The starting design was an antibody Fv modelled against a bacterial DUF4258 domain-containing protein, with its heavy and light loops spread over a helix and the neighbouring strands.

Target sequence: MSRPDRMISSEEIEAVIWNGEVIEDYPEDRRGNSCLIWGVGEGNRVLHVVCAPKVDYLAIITAYLPDPEAWSEDFKRRKP

Starting design: VH: QVQLQESGPGLVKPSETLSLTCTVSGFPVNYLSNHWVRQAPGKGLEWLGVIQVFGLKPYNTPFTSRLTISVDTSKNQFSLKLSSVTAADTAVYYCARNGDAALAHWGQGTLVTVSS VL: EIVLTQSPDFQSVTPKEKVTITCRASQSVTTYFHWYQQKPDQSPKLLIKHATTLVSGIPSRFSGSGSGTDFTLTINSLEAEDAATYYCQQIFRLPRTFGQGTKLEIK

Co-folded model of the target and the binder:
């Protein structure tokens, strides 16, 4: 693996979409309503996916490994 | 703490529609994906389908024409309808919810018998 | 569809023994894989999530290992209360599938 935080596969993103949970809503996003989905990727790593549900499809805005200094131990709540 | 409870008729006649409701407490029904799983007497677990947090509803292949899963956020419930039932649909039906991307929360299950 | 095959289907076991249950996937599921325990007349209970992570509240005698296609559930020093049926599950591809189950009974 050349850069671990940059090796998020489309298969991992799909798994987060199907198996994950909504941890934040963004109703005033400039692209319309979006949300942050928490899920687990390969190697038991936690992933965050920001997506916007549309009428006929799901738009993926971004995907990343959450920063442990910004998030709780389970990566579901923001730190103060 | 998340709790799930199935409710609905325990006896359904062949060719009719099996209808079950899962009441969720302790967490909003629309923040996690909600699954139905069944188990025929003496058999293993069979995943039926899910209603995802976005409202997508992937169903297991044998059930795509007969199964409907829906959610009612005002009552904090999700439901199962399985049409055109036969004796092969006799099973214990479980509602279950994701927690940490696994089925962490299960109802107690309800036996539905398909018989005339 | 990904088929999960457990071994053995049934095992008669003695308390304090080490017990190993395996699950083989027909194609790689990476670590999108869970273990459940089901005691008679009860709902399934999640034991091990994501192949190796012990769920909070589950006794430490349970452990999981594997990745890809070959997975193992281990019970170090079996207790009588561990008599149950154990199921593996994959969540890598739809439809989600369970193994056929492994029943453990006390001798």
């Amino acid at each position: 693996m050349s850069r671990p935080d940059r090796m998020i596969s489309s298969e991992e993103i799909e798994a987060v979409i199907w198996n994950g949970e909504v941890i934040e809503d963004y109703p005033e996003d400039r692209r319309g309503n979006s949300c942050l989905i928490w899920g687990v990727g390969e190697g038991n790593r936690v992933l965050h996916v920001v997506c916007a549900p549309k009428v006929d499809y799901l738009a993926i805005i971004t995907a990343y490994l959450p920063d442990p200094e910004a998030w709780s131990e389970d990566f579901k709540r923001r730190k103060p | 703490q998340v709790q799930l409870q199935e409710s609905g008729p325990g006896l359904v006649k062949p060719s009719e529609t099996l209808s079950l409701t899962c009441t969720v407490s302790g967490f909003p029904v629309n923040y996690l994906s909600n699954h139905w799983v069944r188990q025929a007497p003496g058999k293993g677990l069979e995943w039926l389908g899910v209603i995802q947090v976005f409202g997508l509803k992937p169903y297991n292949t044998p059930f795509t024409s007969r199964l409907t899963i829906s959610v009612d956020t005002s009552k904090n419930q999700f439901s199962l309808k399985l049409s055109s039932v036969t004796a092969a649909d006799t099973a214990v039906y479980y509602c279950a919810r994701n927690g940490d991307a696994a089925l962490a929360h299960w109802g107690q299950g309800t036996l539905v018998t398909v018989s005339s | 569809e990904i088929v999960l095959t457990q071994s053995p289907d049934f095992q008669s076991v003695t308390p304090k023994e080490k017990v190993t249950i395996t699950c083989r996937a027909s194609q790689s599921v990476t670590t999108y894989f869970h273990w459940y325990q089901q005691k008679p007349d009860q709902s399934p209970k999640l034991l091990i999530k994501h192949a190796t992570t012990l769920v909070s509240g589950i006794p430490s005698r349970f452990s999981g290992s594997g990745s890809g296609t070959d997975f193992t559930l281990t019970i170090n020093s079996l207790e009588a209360e561990d008599a149950a049926t154990y199921y593996c599950q994959q969540i890598f591809r739809l439809p989600r599938t369970f193994g056929q189950g492994t029943k453990l009974e006390i001798k």

All structures were predicted, and each effect on binding was computed from the modelled interface, not measured. Numbering runs sequentially along each chain. Binder residues are marked heavy or light, and unmarked residues belong to the target.

On the target's helix, W18 was surrounded by heavy Q52, heavy L56, heavy P58 and light L94, while N19 hydrogen-bonded to heavy N98, light R96 and the backbone of light I91. Along the strands, heavy Y31 paired backbone to backbone with V22, and heavy F54 lay in a hydrophobic patch around I37. Heavy D100 formed a salt bridge with K76, and the first and second light loops covered the stretch from V40 to N44.

Round 1 combined heavy Q52F with light T53L, and predicted affinity fell. The glutamine had rested against W18, and the threonine had hydrogen-bonded to N44, which a leucine side chain cannot do. The variant could not be placed reliably on the target, so its contacts offered no explanation.

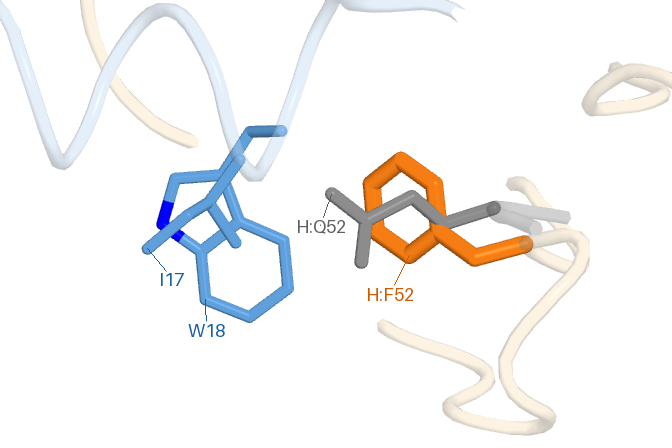
Heavy Q52F near target I17 and W18, with the old side chain in gray, the new one in orange and target residues in blue. Dashes in these pictures mark polar contacts in a single prediction; the discussion ignores those that don't recur across predictions.

In round 2, heavy Y31R raised predicted affinity. Arginine kept the backbone pairing with V22, added packing and a further hydrogen bond there, and formed a salt bridge with D25. A long, positive side chain probably suited this acidic strand better than tyrosine did. This variant became the best design so far.

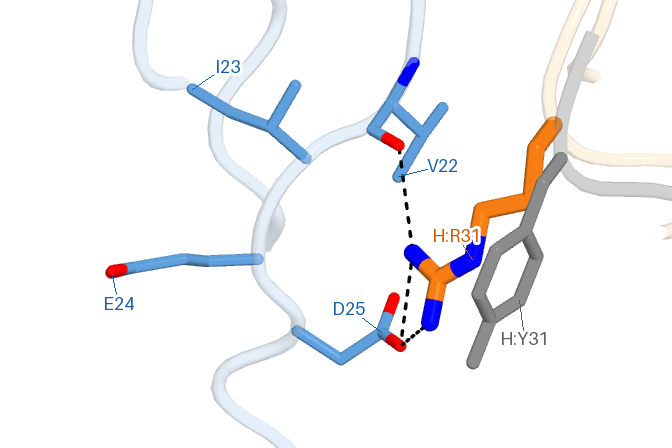
Heavy Y31R beside target V22, I23, E24 and D25.

Round 3 tried heavy V53K with heavy A101V, a pair predicted to destabilize the complex severely. Heavy V53 had packed against V22, while heavy A101 had only grazed N19. No dependable binding geometry emerged for the variant. Placing a charge at a hydrophobic contact may have been costly, but the swaps were not tested apart, and both were dropped.

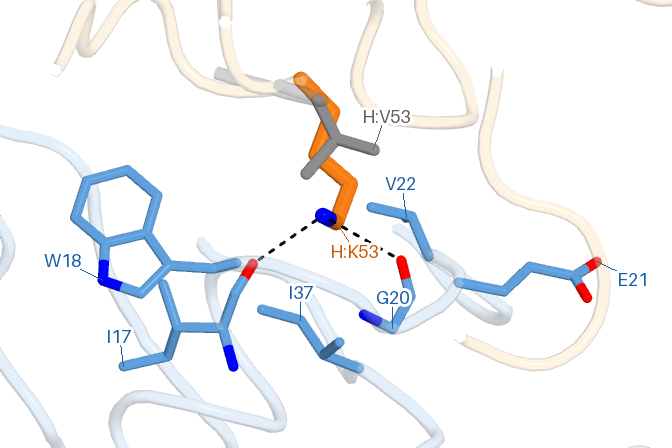
Heavy V53K among target W18, E21, V22 and I37.

With heavy F54L and heavy D100G in round 4, predicted affinity fell. Leucine still reached I37 and L58 but lost the ring's contacts with C35, C51 and P53. Glycine gave up the K76 salt bridge and most of the packing on W38. Either loss could have been responsible, and neither swap was kept.

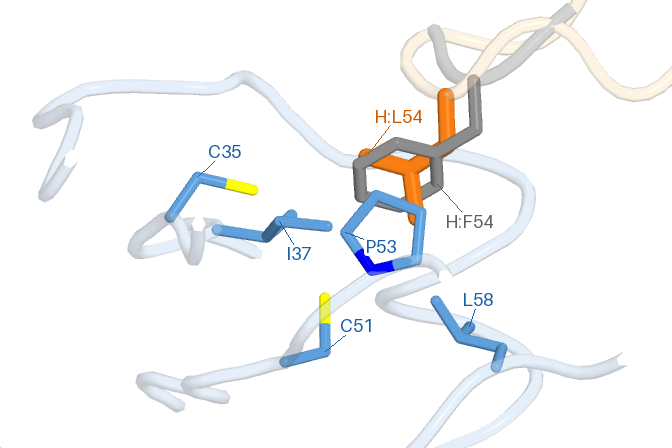
Heavy F54L against target C35, I37, C51, P53 and L58.

Round 5 paired heavy R31E with light R96Y, and predicted affinity dropped sharply. The heavy arginine had bridged to D25 and the light one had hydrogen-bonded to N19. The new complex was too uncertain to read, so repulsion between glutamate and the acidic strand remained only a plausible contributor. The pair was discarded.

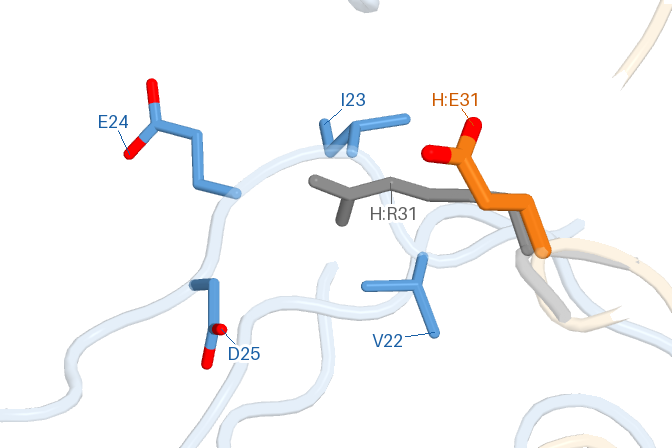
Heavy R31E alongside the target strand from V22 to D25.

Light I91V and light R96K, in round 6, were predicted to destabilize the complex. The shorter valine drew back from N19, while lysine still hydrogen-bonded to it. Thinner packing around N19 may have mattered, although an effect of the lysine could not be excluded. The best design so far stayed as it was.

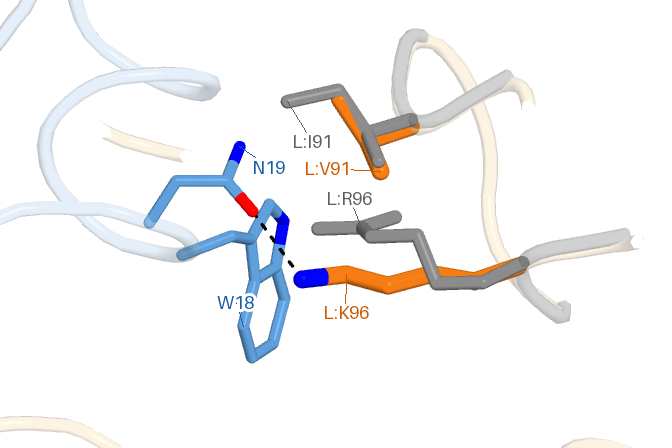
Light I91V and light R96K near target W18 and N19.

Round 7 tested heavy L32N alone and left predicted affinity about level. Asparagine lay against E21 as leucine had, suggesting that this contact did not need a hydrophobic side chain. Heavy Q52 picked up a hydrogen bond to the W18 backbone without evident benefit, and the swap was not adopted in this round.

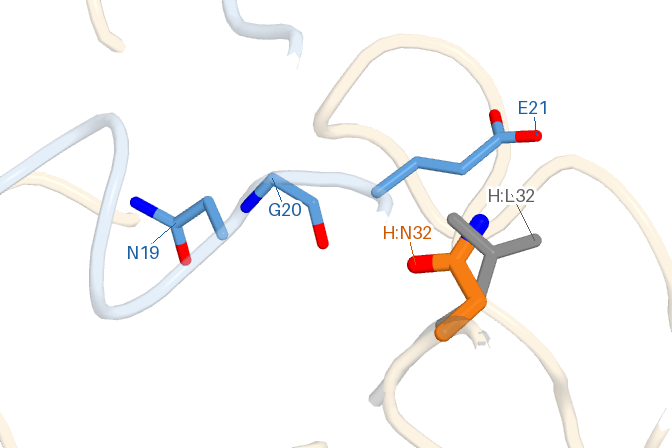
Heavy L32N next to target N19, G20 and E21.

In round 8, heavy R31I together with light R96I lowered predicted affinity. Heavy I31 retained only the backbone pairing with V22, losing the D25 salt bridge, and light I96 made no consistent contact with the target. New hydrogen bonds from heavy N98 to N19 and from light Y32 to the V40 backbone apparently did not compensate, and both swaps were set aside.

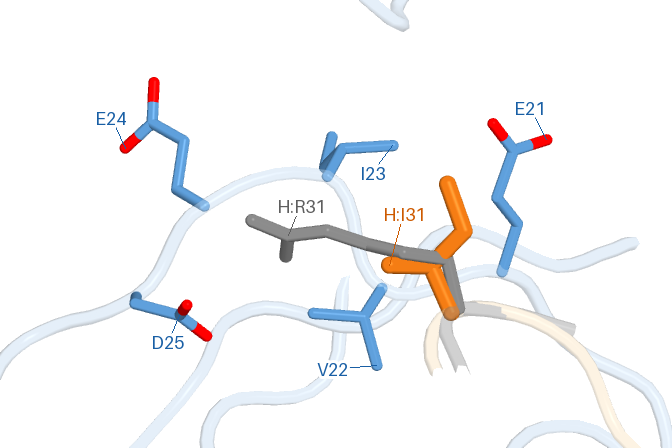
Heavy R31I beside the target strand from E21 to D25.

Round 9 combined heavy L32N with heavy L56M and was predicted to stabilize the complex. Asparagine again lay against E21, methionine took over the leucine's packing on W18, and light Y32 gained a hydrogen bond to the E42 backbone. Since heavy L32N alone had been neutral, the gain probably came from the methionine or from the combination. Its flexible, unbranched side chain may have fitted the tryptophan ring more closely. Both swaps were carried forward.

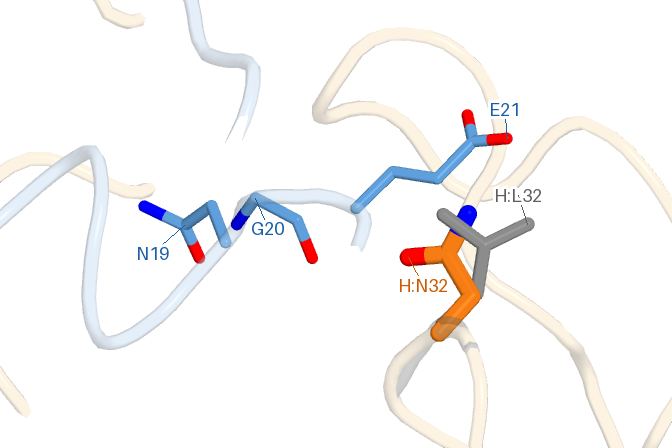
Heavy L32N with target residues N19 to E21.

Heavy R31F was the only swap in round 10, and predicted affinity fell. The backbone pairing with V22 survived, but the packing on V22 and the salt bridge to D25 disappeared, as did light-chain contacts with E42 and G43. Together with round 2, this suggested that arginine offered a charge and reach that an aromatic ring could not replace. Heavy R31 stayed.

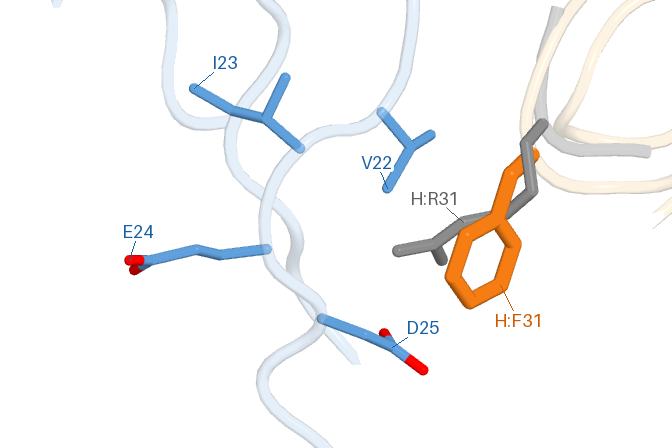
Heavy R31F near target V22, I23, E24 and D25.

Round 11 introduced heavy V53A and light Y32R, which were predicted to destabilize the complex strongly. Alanine still touched V22. Arginine kept the tyrosine's contacts with A15 and G41 and reached E12, but lost both the packing and the backbone hydrogen bond at E42. Light T31 also lost its bond to the G43 backbone. A poorer fit along this stretch may have contributed, though the smaller heavy side chain could have shared the blame. Neither swap was retained.

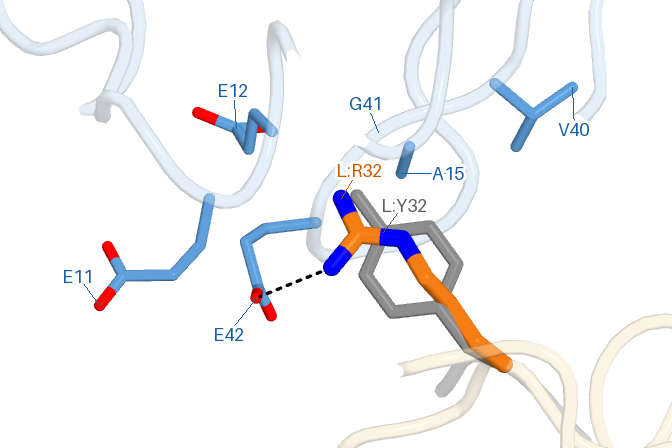
Light Y32R among target E12, A15, G41 and E42.

In round 12, light F92R and light R96E went in together, and predicted affinity rose. Where phenylalanine had only brushed E11, light R92 formed a salt bridge. Light E96 gave up the hydrogen bond to N19, while heavy S33 gained one to the W18 backbone. The new charge pair was a likely source of the gain, but no variant separated it from the glutamate's effect. Both swaps joined the best design so far.

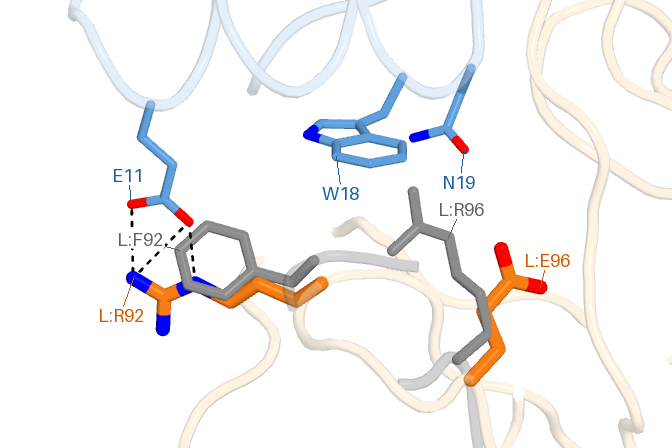
Light F92R and light R96E with target E11, W18 and N19.

Heavy P58A, in round 13, was predicted to stabilize the complex. Alanine stayed against W18, and heavy V50 now packed on that tryptophan too, although heavy F54 lost a contact with I17. Removing the rigid proline ring may have let the surrounding residues settle around W18. The swap was kept.

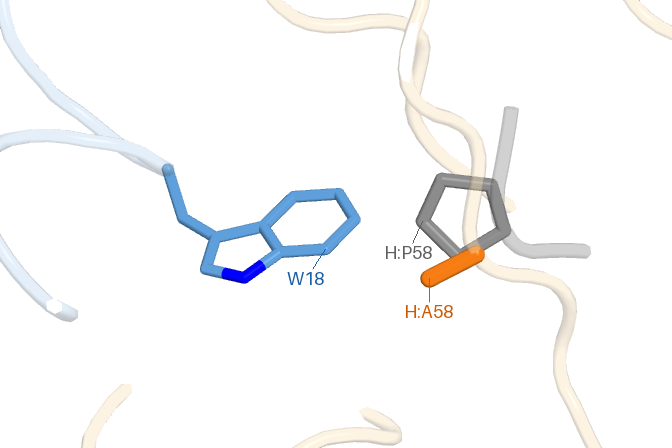
Heavy P58A beside target W18.

Round 14 tried heavy A101M with light T53V, and predicted affinity hardly moved. Methionine reached much further than alanine, contacting A15, V16, N19, G39 and V40. However, valine could not keep the threonine's hydrogen bond to N44, and the salt bridge from light R92 to E11 was lost. Gains and losses may have cancelled, and the pair was not taken up.

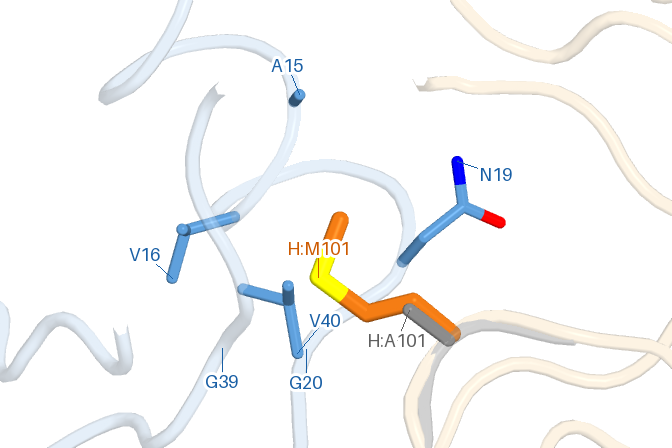
Heavy A101M among target A15, V16, N19, G39 and V40.

Light L94Y, in round 15, was predicted neither to stabilize nor to destabilize the complex appreciably. Tyrosine lay against W18 as leucine had, and heavy Q52 gained packing on I17. The larger ring seemed to be tolerated without adding much, so the leucine remained.

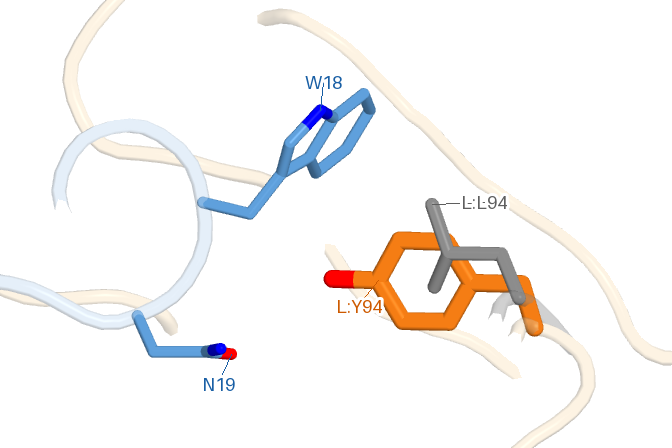
Light L94Y next to target W18 and N19.

The best design overall was the one from round 13, with predicted affinity far above that of the start. It carried Y31R, L32N, L56M and P58A in the heavy chain, and F92R and R96E in the light chain.

Final design: VH: QVQLQESGPGLVKPSETLSLTCTVSGFPVNRNSNHWVRQAPGKGLEWLGVIQVFGMKAYNTPFTSRLTISVDTSKNQFSLKLSSVTAADTAVYYCARNGDAALAHWGQGTLVTVSS VL: EIVLTQSPDFQSVTPKEKVTITCRASQSVTTYFHWYQQKPDQSPKLLIKHATTLVSGIPSRFSGSGSGTDFTLTINSLEAEDAATYYCQQIRRLPETFGQGTKLEIK

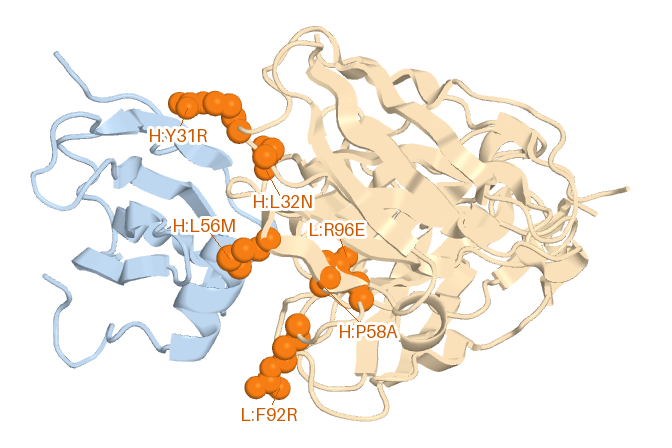
The whole final complex, with the target in pale blue, the binder in pale orange and side chains that differ from the start as orange spheres.

Overall, the predictions favored a binder that enclosed W18 and met the acidic residues on either side with positive charge. The clearest preference was for arginine at heavy 31, paired with the V22 backbone and bridged to D25. Light R92 played a similar part at E11, though it was tested only alongside light E96. Around W18, the favored lining was mostly nonpolar, with flexible heavy M56 and small heavy A58 joining heavy V50, heavy Q52 and light L94. Heavy 32 accepted leucine or asparagine, and light 94 accepted leucine or tyrosine.

The favored designs also kept an aromatic ring at heavy 54 in the patch around I37, valine at heavy 53 against V22, an acid at heavy 100 facing K76, tyrosine at light 32 across A15 and G41, and hydroxyl groups at light 52 and light 53 for N44. Support for these came from paired swaps or contacts alone and was less direct. The predictions argued against aromatic residues at heavy 31 and, more tentatively, against acidic or branched ones there. With the same caution, they disfavored a bulky ring at heavy 52, positive charge at heavy 53 or light 32, and trimming the side chains that covered the hydrophobic patch and N19.